Interviewer: The target is the tRNA-binding domain of the phenylalanine--tRNA ligase beta subunit from Blochmanniella floridana: SNKFYGIVIAKIIECQVHPSLADTWIMTVNSGGGNIINIITNNMNYNKNTKVVVANIGAILPNGNIIKQINIQGRKSEGVLCTFSMLGLNYYTQKGIIELPIDAPIGCNFY

The starting minibinder is: MEDFDKVGKLFVELYKVRNNKEEFKKVLKKIENFGFPFEHTEKFFKKNEKRFKVLYELHEKGDKEEARDMALYLIGLLSM

Predicted starting complex, target first:
Amino acid sequence: SNKFYGIVIAKIIECQVHPSLADTWIMTVNSGGGNIINIITNNMNYNKNTKVVVANIGAILPNGNIIKQINIQGRKSEGVLCTFSMLGLNYYTQKGIIELPIDAPIGCNFY
Amino acid sequence: MEDFDKVGKLFVELYKVRNNKEEFKKVLKKIENFGFPFEHTEKFFKKNEKRFKVLYELHEKGDKEEARDMALYLIGLLSM
Repeated sequence: SNKFYGIVIAKIIECQVHPSLADTWIMTVNSGGGNIINIITNNMNYNKNTKVVVANIGAILPNGNIIKQINIQGRKSEGVLCTFSMLGLNYYTQKGIIELPIDAPIGCNFY
Repeated sequence: MEDFDKVGKLFVELYKVRNNKEEFKKVLKKIENFGFPFEHTEKFFKKNEKRFKVLYELHEKGDKEEARDMALYLIGLLSM
């Protein structure tokens, strides 16, 4: 099944403070195959090199939301950092953004 | 997708009526009908009031694309 197309394992390679929004960060993320994107988030509990799950532009979440490129106060956001809850995986009690083991394969579908 | 446009408009209204307890509750209940629990959304608003203010100001200025983008961002955050 491709129910959650565009949801891939990725790695955070850089974190920057958003220049004009309080408590807002811009994450530079390697989503595999040299695909480097920026994602805006209000959560900074992530370290450089953390393996995460990204919903790319065009991905459809279980609630029907289609991920789009957005512009927030002059900065682009090209995806979403996923939680287990967003993916309908409520059996997992991990709070916040999904964090995967260091050996998780960047660029592979999370499903 | 049309549902998320409606939620965005309710986010604008939520900020607009933030100091009116009765109207604020009414808007929270409307948002709950889209699947966002009342208490979760209320807590989210309090933590993110500055972001809701940005959305409101963009909407009031007529910056439709920027307001839509800010609303989509907030919906994403609420969904986390």

Designer: All structures and binding outcomes here are computed predictions, not assay measurements.

Interviewer: How does the binder fare with Asn48Lys + Leu72Tyr?

Designer: It ranks worse than the start, which remains the working design. Originally, Asn48 grazes target Asn42 and Leu72 rests against target Ile70. The mutant cannot be placed reliably on the target, and neither edit can be blamed alone.

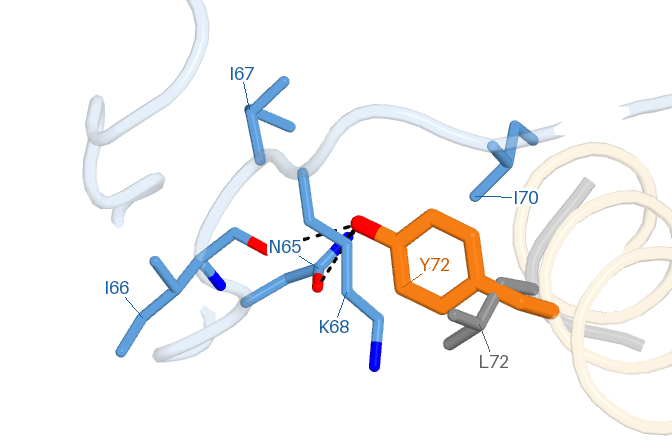
Leu72Tyr is shown with the old side chain in gray, the new in orange, and target residues including Lys68 and Ile70 in blue. Each close-up shows one of several predicted models, with close polar atoms joined by dashes; the description keeps to bonds found in a majority of the models.

Interviewer: What about Phe4Gln, in helix 1?

Designer: Predicted binding is far stronger, and this becomes the working design. Like phenylalanine, glutamine lies against target Asn65, but its amide adds a hydrogen bond to the backbone of target Ile66. Binder Glu2 gains a salt bridge to target Lys68, which now touches binder Leu72 and loses binder Met1. A polar side chain probably suits this accessible backbone better.

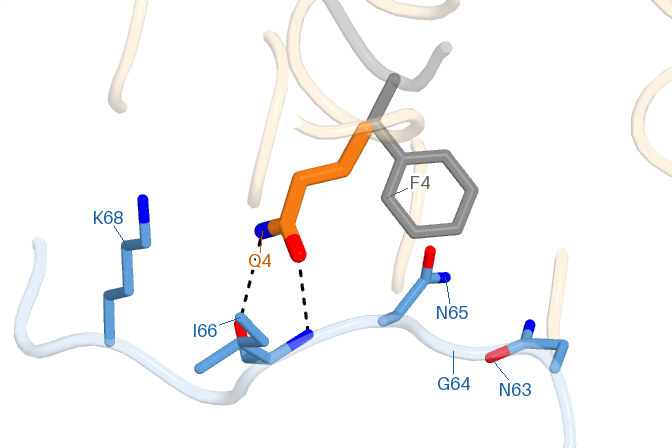
Phe4Gln is shown beside target Asn65, Ile66 and Lys68.

Interviewer: And Asn19Asp + Arg51Lys?

Designer: The mutant ranks about the same and is not kept. Loop position 19 has no lasting target contact either way. In helix 3, lysine retains arginine's hydrogen bonds to target Thr24 and the Asp23 backbone, trading the bond to target Ala22 for contact with Leu21. The recently gained contacts of binder Glu2, Gln4 and Leu72 disappear, at no evident net cost.

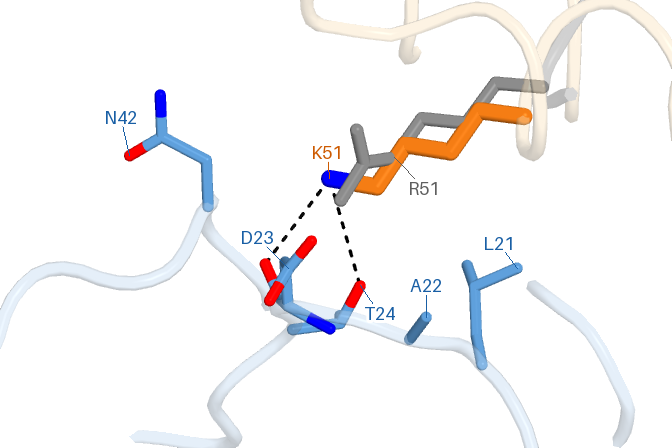
Arg51Lys is shown with target Leu21, Ala22, Asp23 and Thr24.

Interviewer: What does Glu2Asp + Asp69Gln do?

Designer: It is predicted to impair binding greatly. The shorter Asp2 loses the salt bridge to target Lys68, while binder Gln4 loses its backbone bond. In helix 4, Gln69 still touches target Ile70 and bonds to the backbone of target Asn71, as aspartate does. Similar losses are tolerated in the previous mutant, so the contacts do not explain a drop this large.

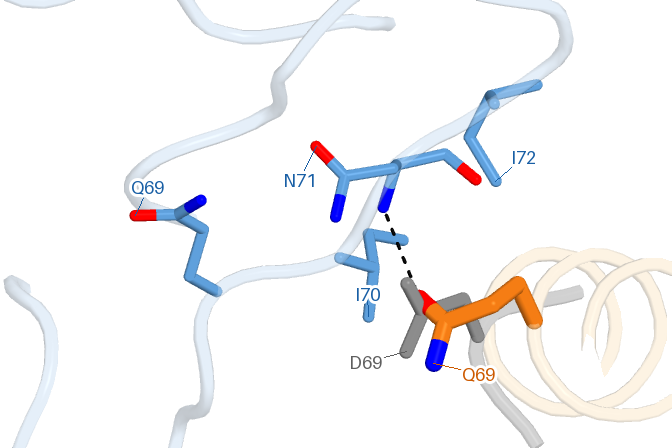
Asp69Gln is shown near target Ile70 and Asn71.

Interviewer: How about Tyr73Phe, in helix 4?

Designer: It is superior by the score and is carried forward. The ring stays against target Ile40 and Ile72 and adds target Thr41. This largely hydrophobic patch may prefer a ring without a hydroxyl, which is costly to bury unpaired.

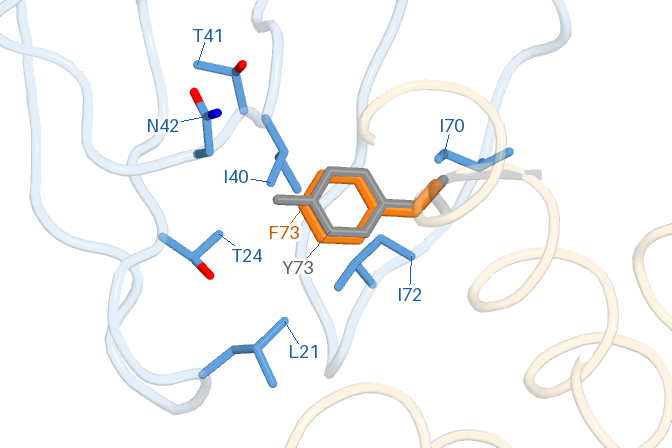
Tyr73Phe is shown among target Ile40, Thr41 and Ile72.

Interviewer: And Arg68Gln, in the same helix?

Designer: It is expected to be a weaker binder than the working design. Binder Arg68 lies against target Lys68 despite their shared positive charge. Glutamine removes the repulsion but hardly reaches that lysine, and the binder's Glu2 salt bridge and Gln4 backbone bond are lost.

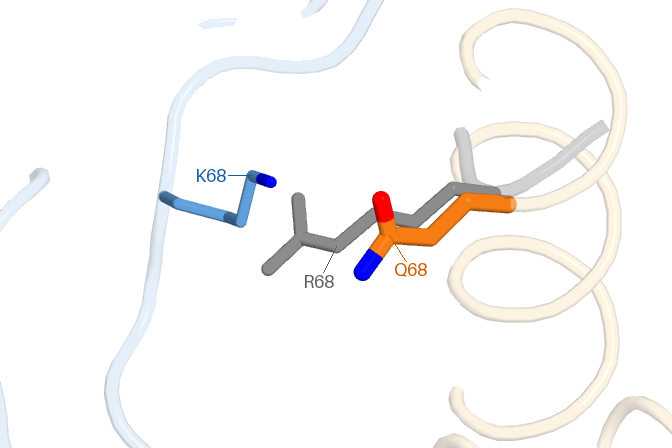
Arg68Gln is shown next to target Lys68.

Interviewer: What happens with Arg51His?

Designer: It ranks worse. Histidine keeps the bonds to target Thr24 and the Ala22 backbone and touches target Leu21, but loses the bond to the target's Asp23 backbone. The losses elsewhere match those of the Lys51 mutant, which keeps that bond, so reaching Asp23 may matter.

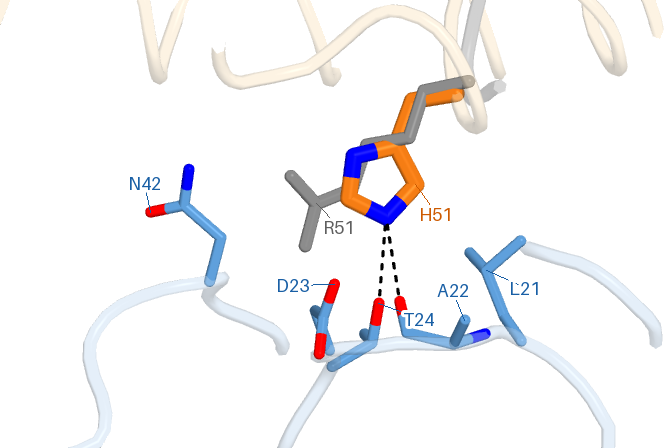
Arg51His is shown with target Ala22, Asp23 and Thr24.

Interviewer: Where does Asp69Ile fall?

Designer: Far below the working design by the score. Aspartate touches target Ile70 and bonds to the backbone of target Asn71, whereas the mutant has no dependable bound arrangement. Isoleucine's side chain cannot hydrogen-bond, which may contribute.

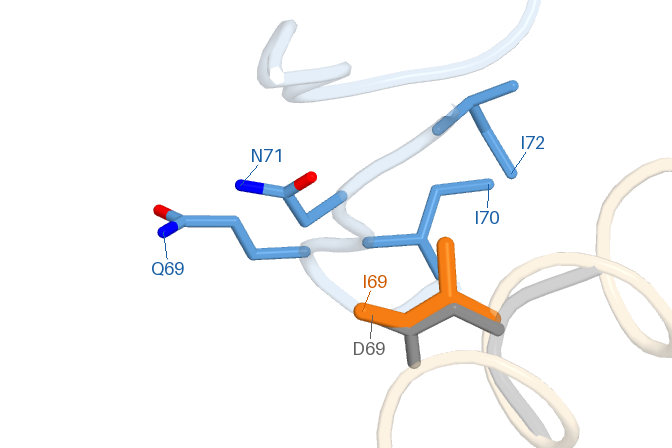
Asp69Ile is laid onto the earlier design's pose, near target Ile70 and Asn71.

Interviewer: What about Arg68Leu?

Designer: Predicted binding is weaker. Unlike arginine, leucine makes no lasting contact with target Lys68, and the binder again loses its Glu2 salt bridge and Gln4 backbone bond. Hydrophobic bulk appears to be no substitute for arginine's reach.

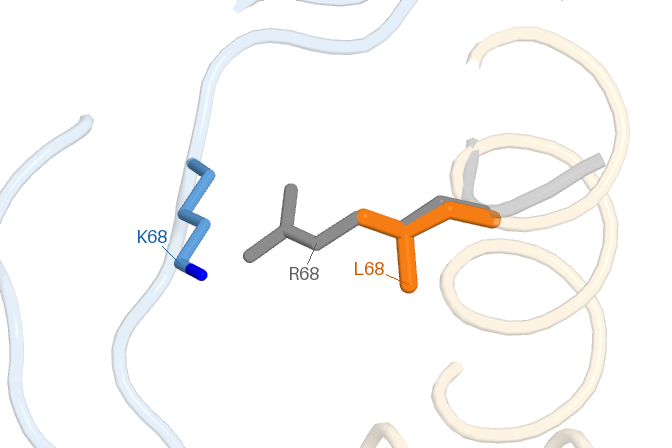
Arg68Leu is shown beside target Lys68.

Interviewer: And Arg68Lys?

Designer: It is inferior by the score. The new lysine keeps a positive charge near target Lys68 without nestling against it, and the same Glu2 and Gln4 interactions vanish from the binder. Charge alone seems insufficient; arginine's long, flat-ended side chain may help position the target lysine.

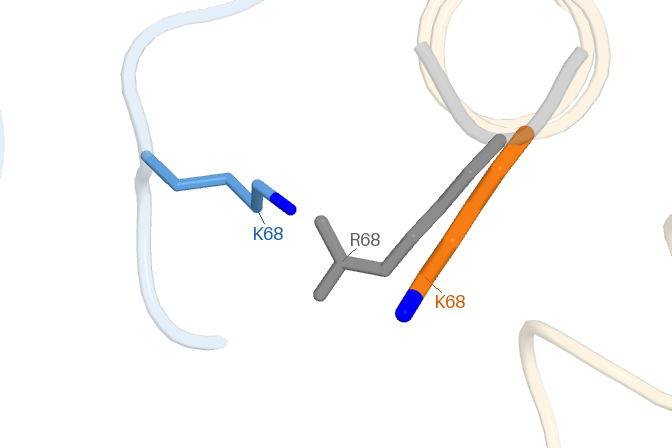
Arg68Lys is shown with target Lys68.

Interviewer: How does Leu58Tyr + Gly76Asn fare?

Designer: The pair is predicted to improve binding, and both edits join the working design. In helix 3, Leu58 only brushes target Gln73, while tyrosine hydrogen-bonds to it. In helix 4, asparagine reaches target Val80, where glycine has no regular partner. Binder Phe73 also gains target Leu21 and Thr24, though binder Arg51 loses its bond to target Ala22. Either edit, or both, could be responsible.

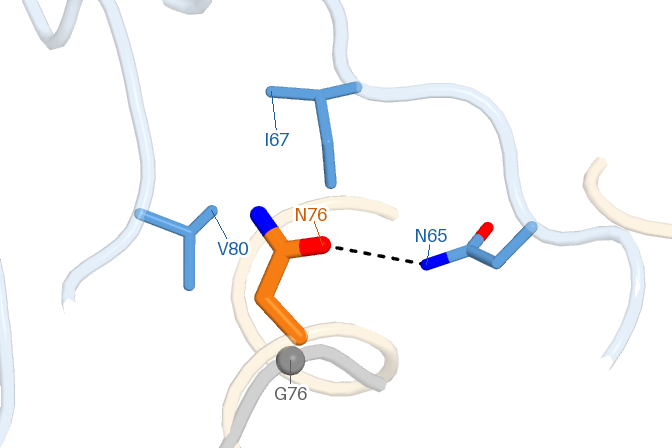
Gly76Asn is shown near target Asn65, Ile67 and Val80.

Interviewer: What does Asp63Gln do?

Designer: Predicted binding is essentially unchanged, so the working design stands. Neither side chain engages the target from this loop. Binder Arg51 regains its bond to the backbone of target Ala22, without apparent benefit.

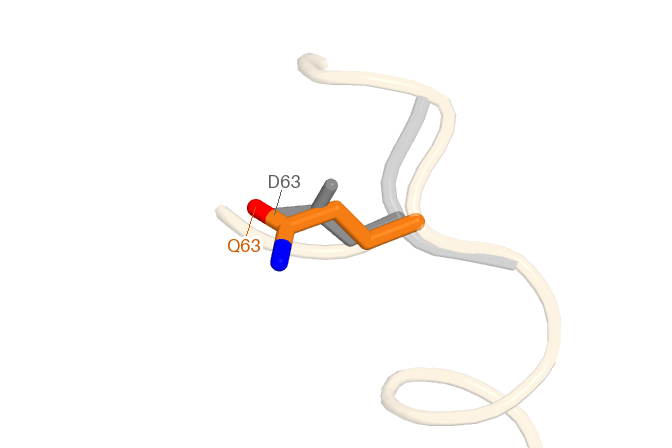
Asp63Gln is shown with no target residue close enough to draw.

Interviewer: And Lys9Glu?

Designer: It ranks about level and is not adopted. This helix 1 position has no persistent target contact before or after, which probably explains why reversing its charge matters little.

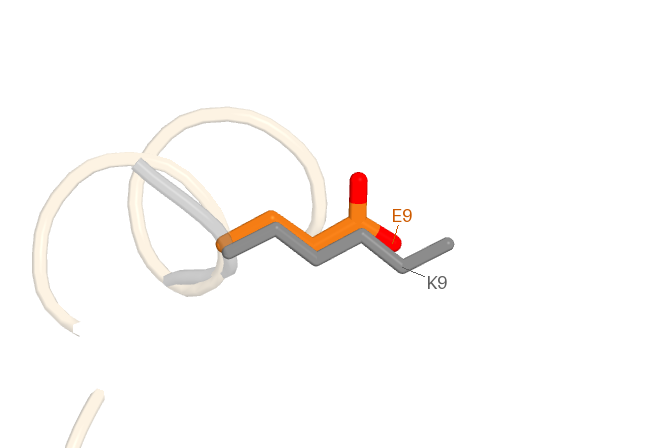
Lys9Glu is shown without target residues, as none is near enough.

Interviewer: What about Phe73Ile?

Designer: It is expected to be a much weaker binder. The phenylalanine ring spans target Leu21, Thr24, Ile40, Thr41, Ile70 and Ile72, and with isoleucine the binder's placement becomes uncertain. A smaller, branched side chain probably cannot cover that surface, even though it is hydrophobic.

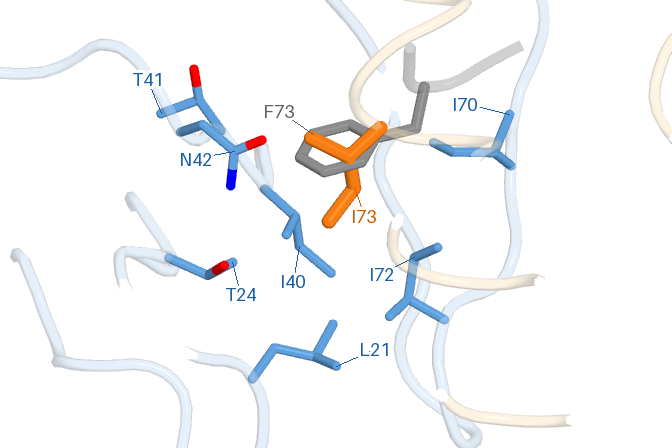
Phe73Ile is shown among target Leu21, Ile40, Ile70 and Ile72.

Interviewer: How does Met70Leu + Phe73Gln compare?

Designer: It ranks far worse. In the working design, Met70 in helix 4 leans on target Leu21, part of the patch under binder Phe73. No trustworthy complex is predicted for the mutant. A polar amide likely suits that patch poorly, but the edits' effects cannot be separated.

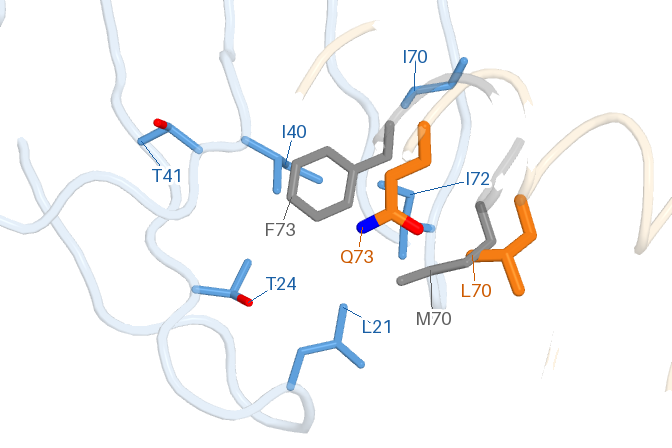
Met70Leu + Phe73Gln is shown with target Leu21, Ile40 and Ile72.

Interviewer: And Leu72Gly + Phe73Arg?

Designer: Predicted binding is far weaker. Glycine removes the side chain that rests on target Lys68 and Ile70 and may loosen helix 4, while arginine brings charge to the ring's hydrophobic patch. Either could hurt, but the mutant's placement is too uncertain to assign new contacts.

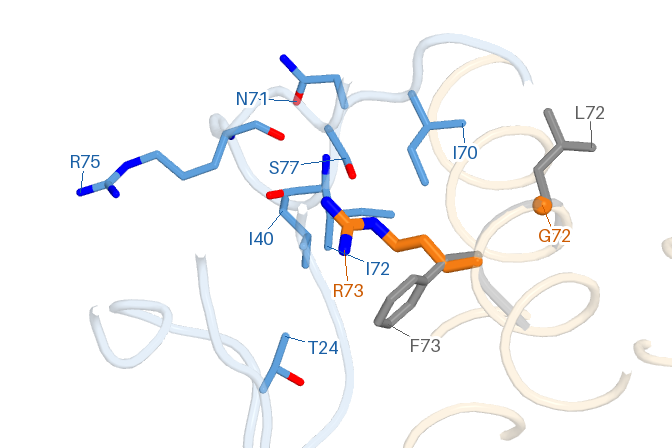
Leu72Gly + Phe73Arg is laid onto the earlier design's pose, near target Ile40, Ile70 and Ile72.

Interviewer: Which design ranks best overall?

Designer: The one carrying Phe4Gln + Leu58Tyr + Tyr73Phe + Gly76Asn. It ranks far better than the start, and its interface is confidently predicted. Its sequence is: MEDQDKVGKLFVELYKVRNNKEEFKKVLKKIENFGFPFEHTEKFFKKNEKRFKVLYEYHEKGDKEEARDMALFLINLLSM

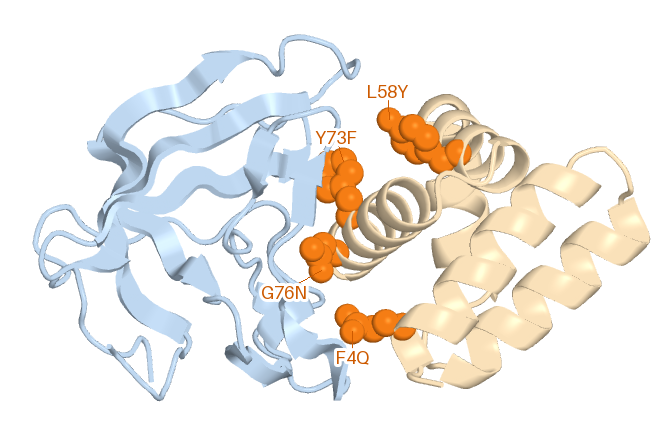
The final complex shows the target in pale blue and the binder in pale orange, with side chains that differ from the start as orange spheres.

Interviewer: What does this target want from a binder?

Designer: The predictions favor an interface centered on binder helix 4, with Phe73 covering the patch around target Ile40, Ile70 and Ile72. The binder's hydrophobic Met70, Leu72, Leu77 and Met80 extend that contact, and its Asp69 bonds to the target backbone.

Around this core, they favor polar binder side chains: glutamine at position 4 for the backbone of target Ile66, arginine or perhaps lysine at 51 for target Asp23 and Thr24, and arginine at 68 despite the like charge nearby. Binder Tyr58 and Asn76 are favored as a pair.

They argue against giving up the ring at binder position 73, shortening Arg51 to histidine, or replacing Arg68 with glutamine, leucine or lysine. Both mutants lacking Asp69 rank far worse, and both lacking Leu72 also fall, though only Asp69Ile isolates one edit. The charge edits at binder positions 9 and 63, away from the target, make little predicted difference.